A minibinder against the clock protein KaiA

The target was the circadian clock oscillator protein KaiA from Synechococcus.

Target sequence: MYERNRRNFFCNLPEPGKQELLQSLKQRYRVLLRSYFDRTDTAEEALERFVSTTFSADVPAQLLVKIHIQIMDQLATQLKMEGHSTAFLKDYRLALIDVMARLAETYRNAMAMDPPSSQSTRSPETT

Starting binder sequence: DDFFSRDFREFVRERLRGLSRDELWDLFGFLYPAYQAVRAELRRVEDGSDSRRERRILREAADLLEEILEIIREELA

The predicted pose of the binder on its target:
């Protein structure tokens, strides 16, 4: 859990693996949004699961923003077809902010726990 | 007034006020490279069968990141 395998990082996955992870992330994000705004007590758990998945795979933050927008497009289309308002969808941006804040904290904590030279590409033998 | 009719920027500021100055800097440093990456990708998008939708998604992503980054900058000032 604390240790990440670089082989599993998004950037290192073969294209089929990238597509599988992308679909998994979209599904998990939909679950997070549902829990976040359906007034359930599971939102924190869903947030932690989504953050853990994205951190473990070192998913680029810009990809998460694109996923958010794609899902908002899908929800807006569905709501319009059903004759419902889409005005409340702007509030889902709060979920994205919470994800990003938790990810930033997770990366900060990971660096503090393991800042060793084994992961750094520093100049040899600096004083 | 209805809770959902409130200014979204005010809701974001309320959420960010719970963060320390160090946490705000961490968040800014995490998001700014993502913003730069979206802007670079937008510049590279070619005309193709799906490029118009991809271009719109990238533009909206850049706009959203820019809005969040500006609010963080205001809170750090």
């Amino acid at each position: 859990m604390y240790e990440r395998n670089r082989r599993n990082f998004f950037c290192n996955l073969p294209e089929p693996g990238k597509q599988e992870l992308l679909q998994s992330l979209k599904q998990r994000y939909r679950v997070l949004l549902r829990s976040y705004f359906d007034r359930t007590d599971t939102a924190e758990e869903a947030l932690e699961r989504f953050v853990s998945t994205t951190f473990s795979a070192d998913v680029p933050a810009q990809l998460l923003v694109k996923i958010h927008i794609q899902i908002m497009d899908q929800l807006a289309t569905q709501l319009k077809m059903e004759g419902h308002s889409t005005a409340f969808l702007k509030d889902y941006r709060l979920a994205l902010i919470d994800v990003m804040a938790r990810l930033a904290e997770t990366y900060r904590n990971a660096m503090a726990m393991d800042p060793p030279s084994s992961q750094s590409t520093r100049s040899p033998e600096t004083t | 007034d209805d809770f959902f009719s409130r200014d979204f920027r005010e809701f974001v500021r309320e959420r960010l006020r719970g963060l320390s100055r160090d946490e705000l800097w961490d968040l800014f440093g995490f998001l700014y490279p993502a913003y730069q990456a979206v802007r670079a990708e937008l510049r590279r998008v070619e005309d193709g069968s799906d490029s118009r939708r991809e271009r719109r998604i990238l533009r909206e992503a850049a706009d959203l990141l820019e809005e969040i980054l500006e609010i963080i900058r205001e809170e750090l000032a």

Every structure and every effect on binding described here was computed rather than measured.

The first design put phenylalanine in place of the binder's Leu31, histidine in place of Leu58 and proline in place of Glu60. These swaps produced far weaker predicted binding than the starting sequence, which remained the template, the best design so far. The new residues still lay against KaiA's Met100, Lys66 and Ile69, respectively, but the binder's Ala61 lost contact with KaiA's Val65. Proline cannot donate a backbone hydrogen bond, so Pro60 may have distorted the third helix.

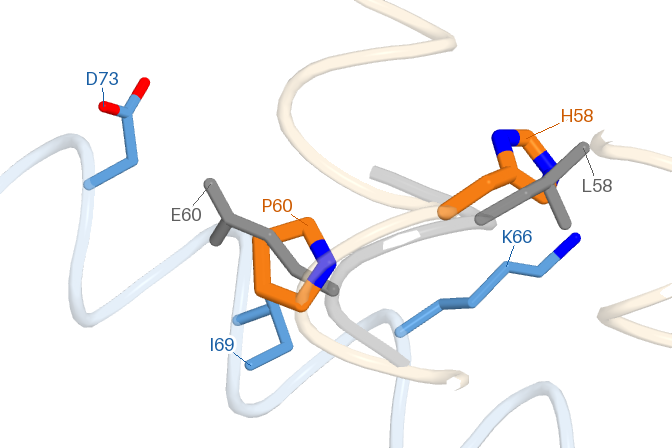
Positions 60 and 58 near KaiA's Lys66, Ile69 and Asp73, with old side chains gray, proline and histidine orange, and target residues blue. Each close-up shows one of several predicted models, with close polar atoms joined by dashes; some don't hold up in repeat predictions, and the text doesn't count them.

With tyrosine in place of Phe3 and leucine in place of Phe30, the binder was judged better in the prediction and became the template. Position 3, in the opening loop, made no lasting contact either way. In the second helix, Leu30 gave up KaiA's Tyr107 but kept its Ala61, Met100, Leu103 and Ala104. The smaller side chain may have fitted this nonpolar patch more easily, although neither swap was tested alone.

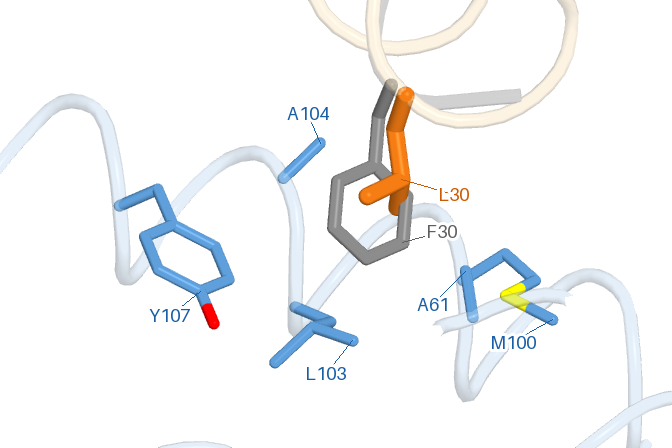
Leucine in place of Phe30, with KaiA's Ala61, Met100, Leu103, Ala104 and Tyr107.

According to the prediction, methionine in place of Glu23 and lysine in place of Leu58 left the binder about as good at holding KaiA, and the template stood. Met23 traded a salt bridge with the target's Arg108 for contact with its Ala104 and Glu105. Lys58 only grazed KaiA's Lys66, against which leucine had rested. Neither old contact appeared essential.

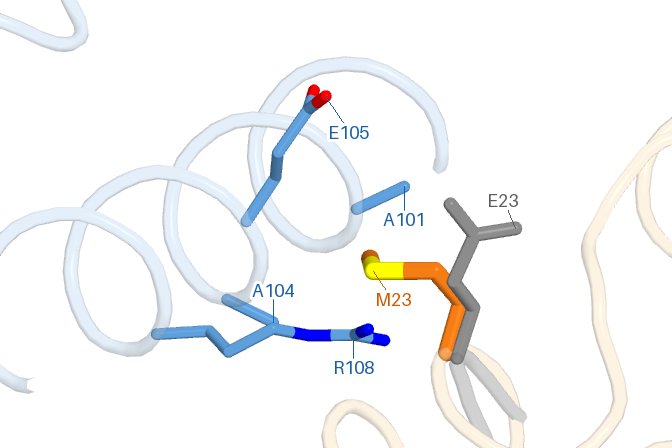
Methionine in place of Glu23, with KaiA's Ala101, Ala104, Glu105 and Arg108.

Carrying serine in place of Ala37 and proline in place of Val38, the binder was predicted to be far weaker than the template. Ser37 drew back from KaiA's Gln62 while Pro38 moved against it, and the binder's Arg53 gained a salt bridge to the target's Asp73. These contacts hardly explained the loss; strain from a proline within the second helix was a likelier cause.

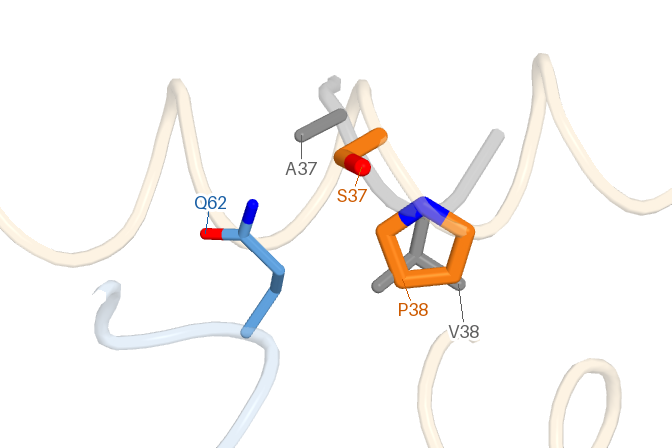
Serine in place of Ala37 and proline in place of Val38, beside KaiA's Gln62.

Histidine in place of Ala37 and tyrosine in place of Leu65 sharply reduced predicted affinity. The variant could not be placed reliably on the target, so its contacts were unknown. In the template, Ala37 met KaiA's Gln62 and Leu65 met its Val65, and either site may have lacked room for a ring.

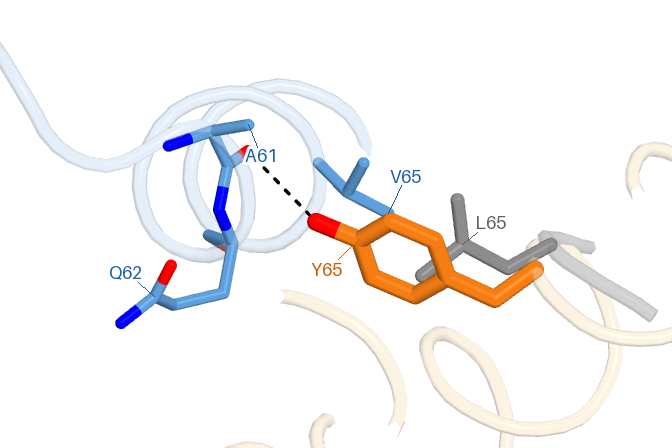
Tyrosine in place of Leu65, with KaiA's Ala61, Gln62 and Val65.

Tyrosine in place of Val12, asparagine in place of Ala37 and phenylalanine in place of Glu60 produced far weaker modelled binding. Again the position of the binder was uncertain. All three swaps enlarged residues that had touched KaiA, at Ile97, Gln62 and Ile69 respectively, so crowding was plausible but could not be traced to one site.

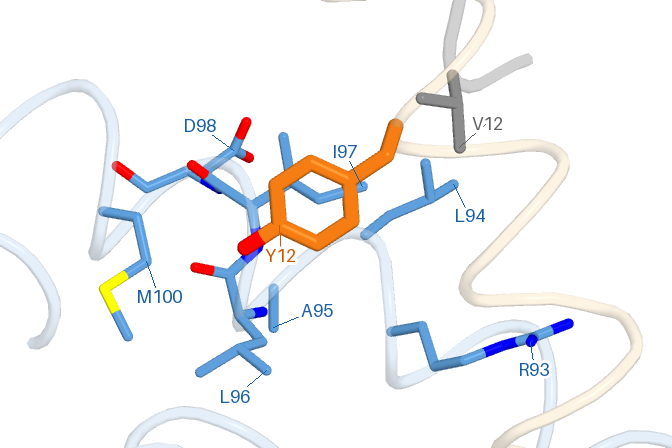
Tyrosine in place of Val12, laid onto the template's pose, with KaiA's Arg93 through Asp98 and Met100.

A design with lysine in place of Phe4, glutamate in place of Asp26 and tyrosine in place of Leu30 was judged worse than the template in the prediction. Lys4 lost a marginal contact with KaiA's Asp91, and Glu26 preserved the salt bridge to its Arg108. Tyr30 reached the target's Tyr107, as phenylalanine once had, while the binder's Leu64 parted from the target's Arg93. Both comparisons at position 30 thus favored leucine over a ring, though other swaps accompanied each.

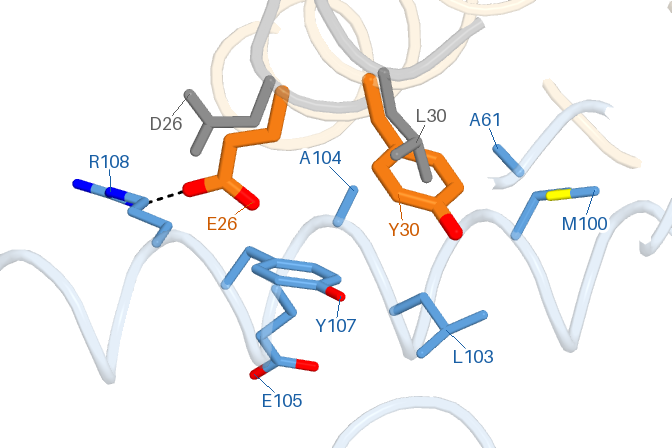
Tyrosine in place of Leu30 and glutamate in place of Asp26, with KaiA residues including Met100, Tyr107 and Arg108.

According to the prediction, glutamine in place of Phe11, proline in place of Glu46 and tyrosine in place of Leu64 made the binder better at holding KaiA, and all three entered the template. Gln11 kept the contact with the target's Leu94, and Pro46 sat in a loop off the interface. Whereas Leu64 had leaned on KaiA's Arg93, Tyr64 lay against its Val65 and Leu96 and hydrogen-bonded to the backbone at Arg93 and Ile97. The binder's Tyr3 also gained a backbone hydrogen bond to that arginine. Tyrosine suits a site offering both nonpolar surface and polar backbone, but the gain belonged to the swaps jointly.

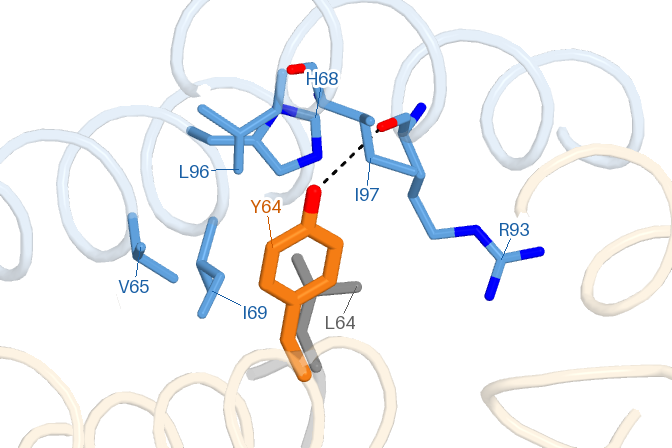
Tyrosine in place of Leu64, with KaiA's Val65, His68, Ile69, Arg93, Leu96 and Ile97.

With glycine in place of Phe4, threonine in place of Phe8 and valine in place of Ala34, the binder was expected to be far weaker than the new template. Gly4 lost a slight contact with KaiA's Arg93, Thr8 kept that arginine but lost Leu94, and Val34 kept the target's Ala61 but lost Gln62. The binder's Tyr3 also gave up its hydrogen bond. Removing two rings probably uncovered nonpolar surface, and the branched valine may have fitted poorly.

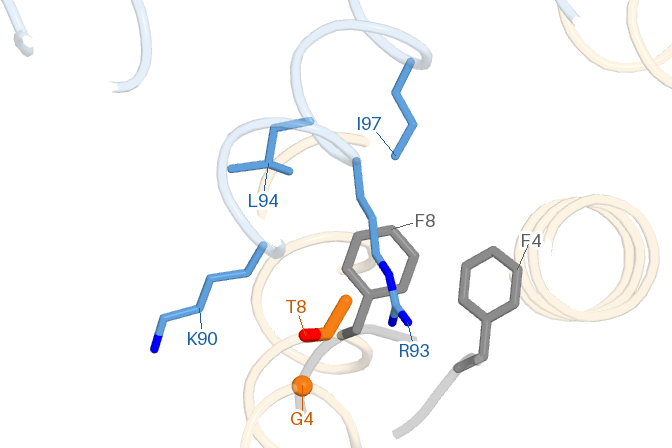
Threonine in place of Phe8 and glycine in place of Phe4, with KaiA's Lys90, Arg93, Leu94 and Ile97.

Arginine in place of Glu10 and glutamine in place of Asp22 were about neutral for predicted affinity and were not retained. Position 10 stayed clear of the target, which probably explained its tolerance of a reversed charge. Gln22 made a new contact with KaiA's Arg108, while the binder's Glu23 lost its salt bridge to the same residue.

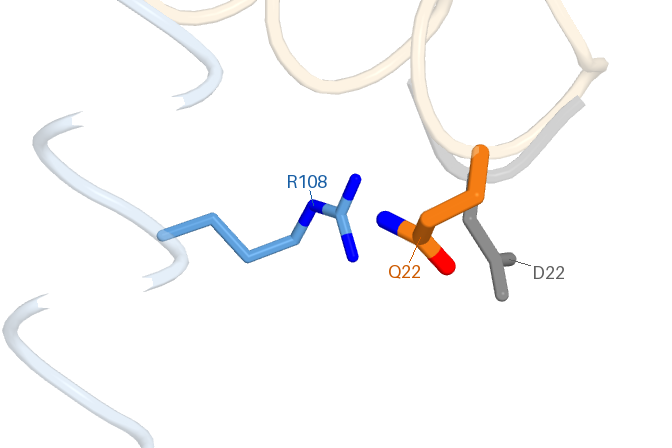
Glutamine in place of Asp22, beside KaiA's Arg108.

Lysine in place of Arg56 and leucine in place of Tyr64 produced essentially unaltered predicted binding, and the template stood. Lys56 lost the salt bridge to KaiA's Asp73. Leu64 returned to the target's Arg93 without tyrosine's hydrogen bonds, and the binder's Asp22 replaced Glu23 as a partner of the target's Arg108. Unless these changes offset one another, Tyr64 mattered less than its contacts had suggested.

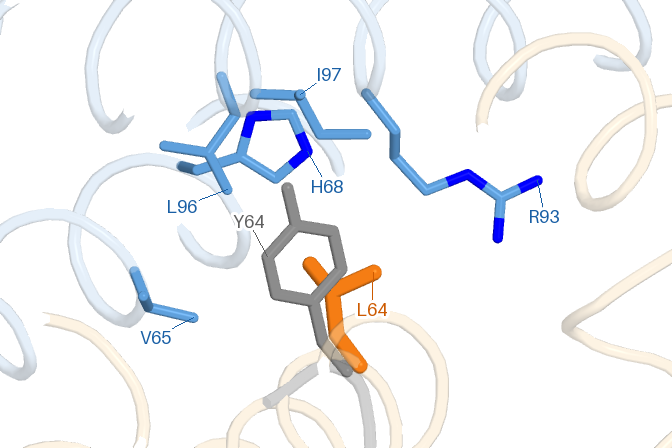
Leucine in place of Tyr64, with KaiA's Val65, His68, Arg93, Leu96 and Ile97.

The variant with phenylalanine in place of Val12 and leucine in place of Arg15, both in the first helix, was judged worse in the prediction. Phe12 spread beyond KaiA's Ile97 to its Arg93 and Leu94. Leu15 met Ile97 but gave up Leu94 and the salt bridge to Asp98. Either excess bulk at position 12 or shorter reach at position 15 could have been responsible.

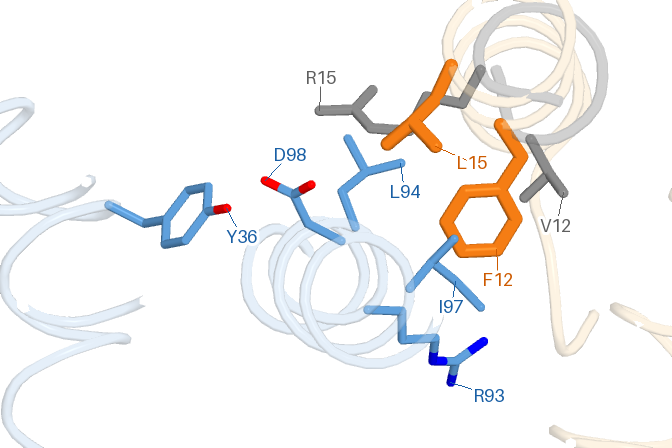
Leucine in place of Arg15 and phenylalanine in place of Val12, with KaiA's Tyr36, Arg93, Leu94, Ile97 and Asp98.

According to the prediction, serine in place of Asp1, glutamine in place of Asp22 and isoleucine in place of Val38 made the binder no better or worse, and none was kept. Ser1 lost a faint contact with KaiA's Lys90, and Gln22 again met its Arg108. Ile38 added the target's Lys66 to the existing contact with Gln62, suggesting room for a slightly larger side chain.

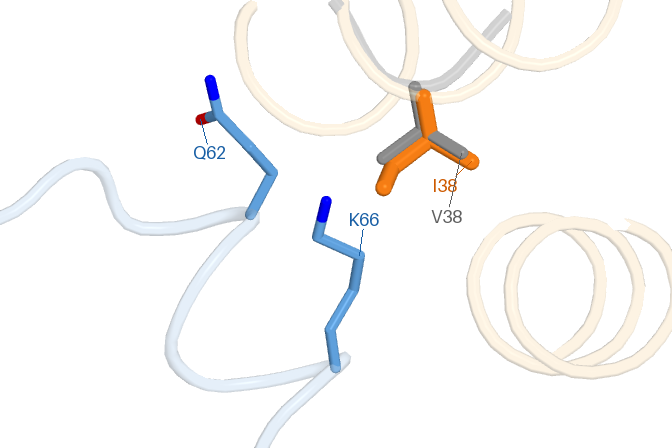
Isoleucine in place of Val38, with KaiA's Gln62 and Lys66.

Carrying tyrosine in place of Val12, leucine in place of Glu23 and alanine in place of Leu27, the binder was predicted to be far weaker. Tyr12 touched KaiA's Arg93 as well as Ile97, and Leu23 exchanged the Arg108 salt bridge for contact with Glu105. Ala27 no longer reached the target's Met100. Among the unchanged binder residues, Leu30 also lost Met100 and Phe8 lost Leu94. A ring wedged in at position 12 and a hollow at position 27 may together have unseated the nonpolar face.

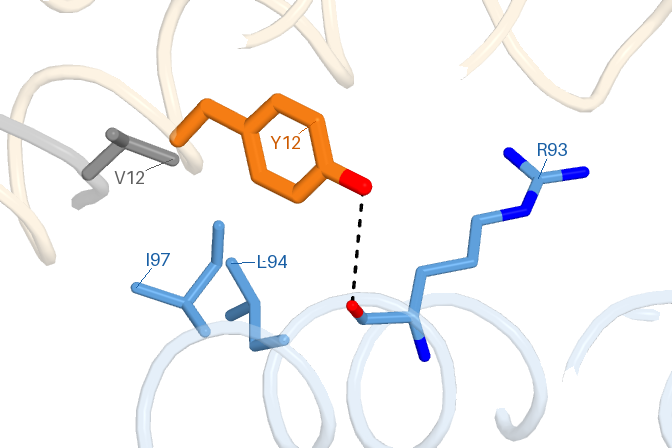
Tyrosine in place of Val12, with KaiA's Arg93, Leu94 and Ile97.

Isoleucine in place of Leu27 and serine in place of Arg53 reduced predicted affinity. Ile27 kept KaiA's Met100 and added Ala101, but the binder's Leu30 slipped from the target's Ala104. Ser53 could not maintain the salt bridge to KaiA's Asp73, and the binder's Glu60 came close to that like charge. Both altered packing and a poorer charge balance may have contributed.

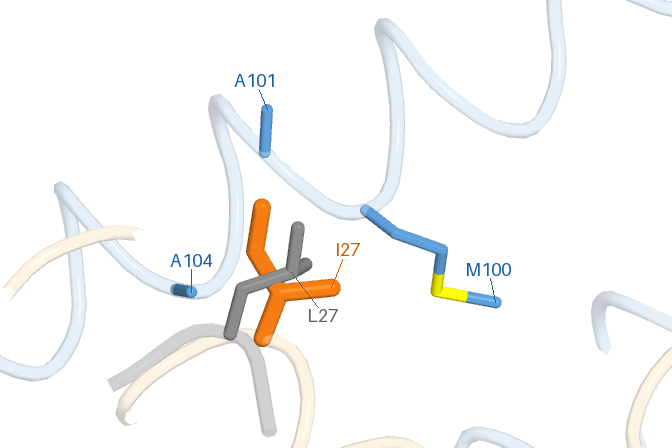
Isoleucine in place of Leu27, with KaiA's Met100, Ala101 and Ala104.

Phenylalanine in place of Leu16 and lysine in place of Glu41 produced little change in modelled binding, and the template stood. Phe16 rested against KaiA's Ile97, which leucine had only brushed. Lys41 turned a salt bridge with the target's Lys66 into a meeting of like charges. Either the added packing offset the repulsion, or the bridge had been worth little.

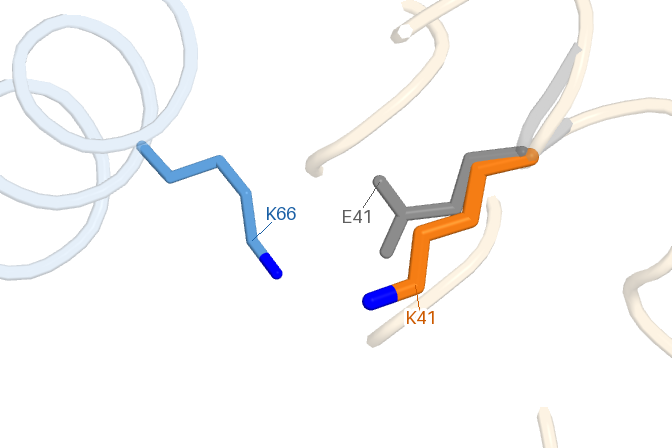
Lysine in place of Glu41, beside KaiA's Lys66.

A design with methionine in place of Arg15 and serine in place of Ala37 was judged equivalent in the prediction and was not adopted. Met15 lost the salt bridge but still lay along KaiA's Leu94 and Asp98, and added Ile97, so length may have mattered more than charge. Ser37 hydrogen-bonded to the target's Gln62. Its tolerance here pointed to Pro38 as the cause of the earlier loss.

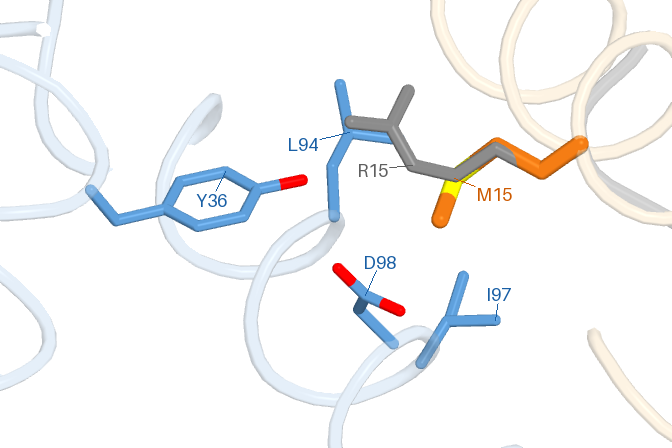
Methionine in place of Arg15, with KaiA's Tyr36, Leu94, Ile97 and Asp98.

According to the prediction, isoleucine in place of Gln11 and asparagine in place of Ile57 made the binder far worse at holding the target. Ile11 kept the contact with KaiA's Leu94, whereas Asn57 kept Ile69 but lost Lys66. The binder's Ala61 also parted from the target's Val65. Since position 11 had already accommodated a nonpolar residue, the likelier cause was asparagine, which is polar and a poor helix former.

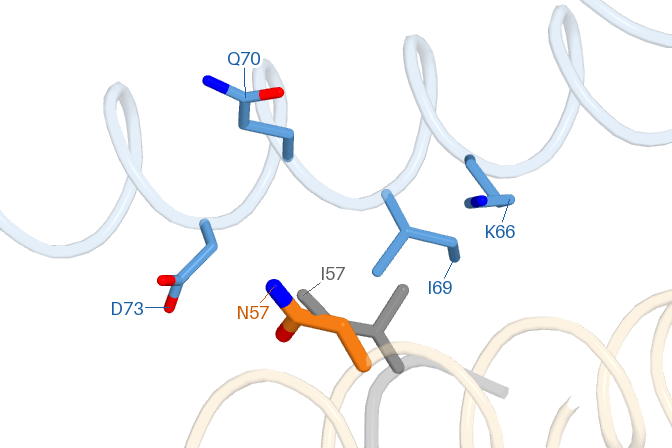
Asparagine in place of Ile57, with KaiA's Lys66, Ile69, Gln70 and Asp73.

The best design was therefore the template carrying Tyr3, Gln11, Leu30, Pro46 and Tyr64. It was predicted to bind far better than the starting sequence, with a confidently modelled interface.

Final binder sequence: DDYFSRDFREQVRERLRGLSRDELWDLFGLLYPAYQAVRAELRRVPDGSDSRRERRILREAADYLEEILEIIREELA

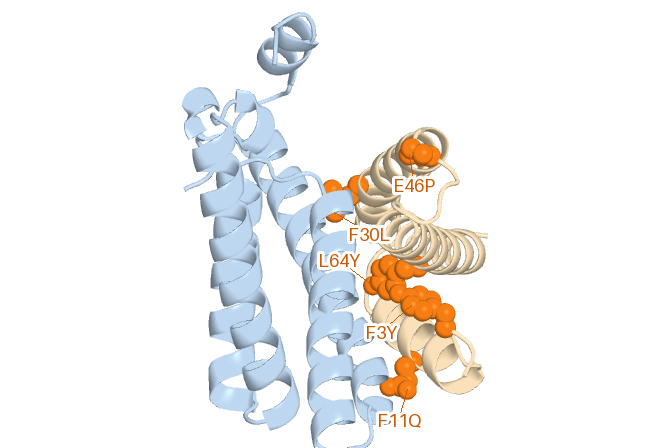
The final complex, with KaiA pale blue, the binder pale orange and side chains that differ from the start as orange spheres.

Because the swaps came in groups, the preferences at single positions remained inferences. The predictions favored a closely fitted nonpolar face on KaiA's helices. This meant a large ring at binder position 8 against the target's Arg93 and Leu94, a compact valine at 12 against Ile97, and leucines at 27 and 30 around Met100. They also favored a hydrophobic residue at 57 against the target's Lys66 and Ile69, leucine at 65 against Val65, and small residues at 34 and 37 near Gln62. Position 15 suited a long side chain, arginine or methionine, while 38 accepted valine or isoleucine and 64 accepted tyrosine or leucine.

Salt bridges from binder positions 15, 23, 41 and 56 could each be lost with little predicted cost. Those from Asp26 to KaiA's Arg108 and from Arg53 to its Asp73 were never shown to be dispensable. The predictions disfavored designs with proline inside a contacting helix, rings at 12, 30 or 65, bulk at 37, or smaller residues at 8, 27 and 57.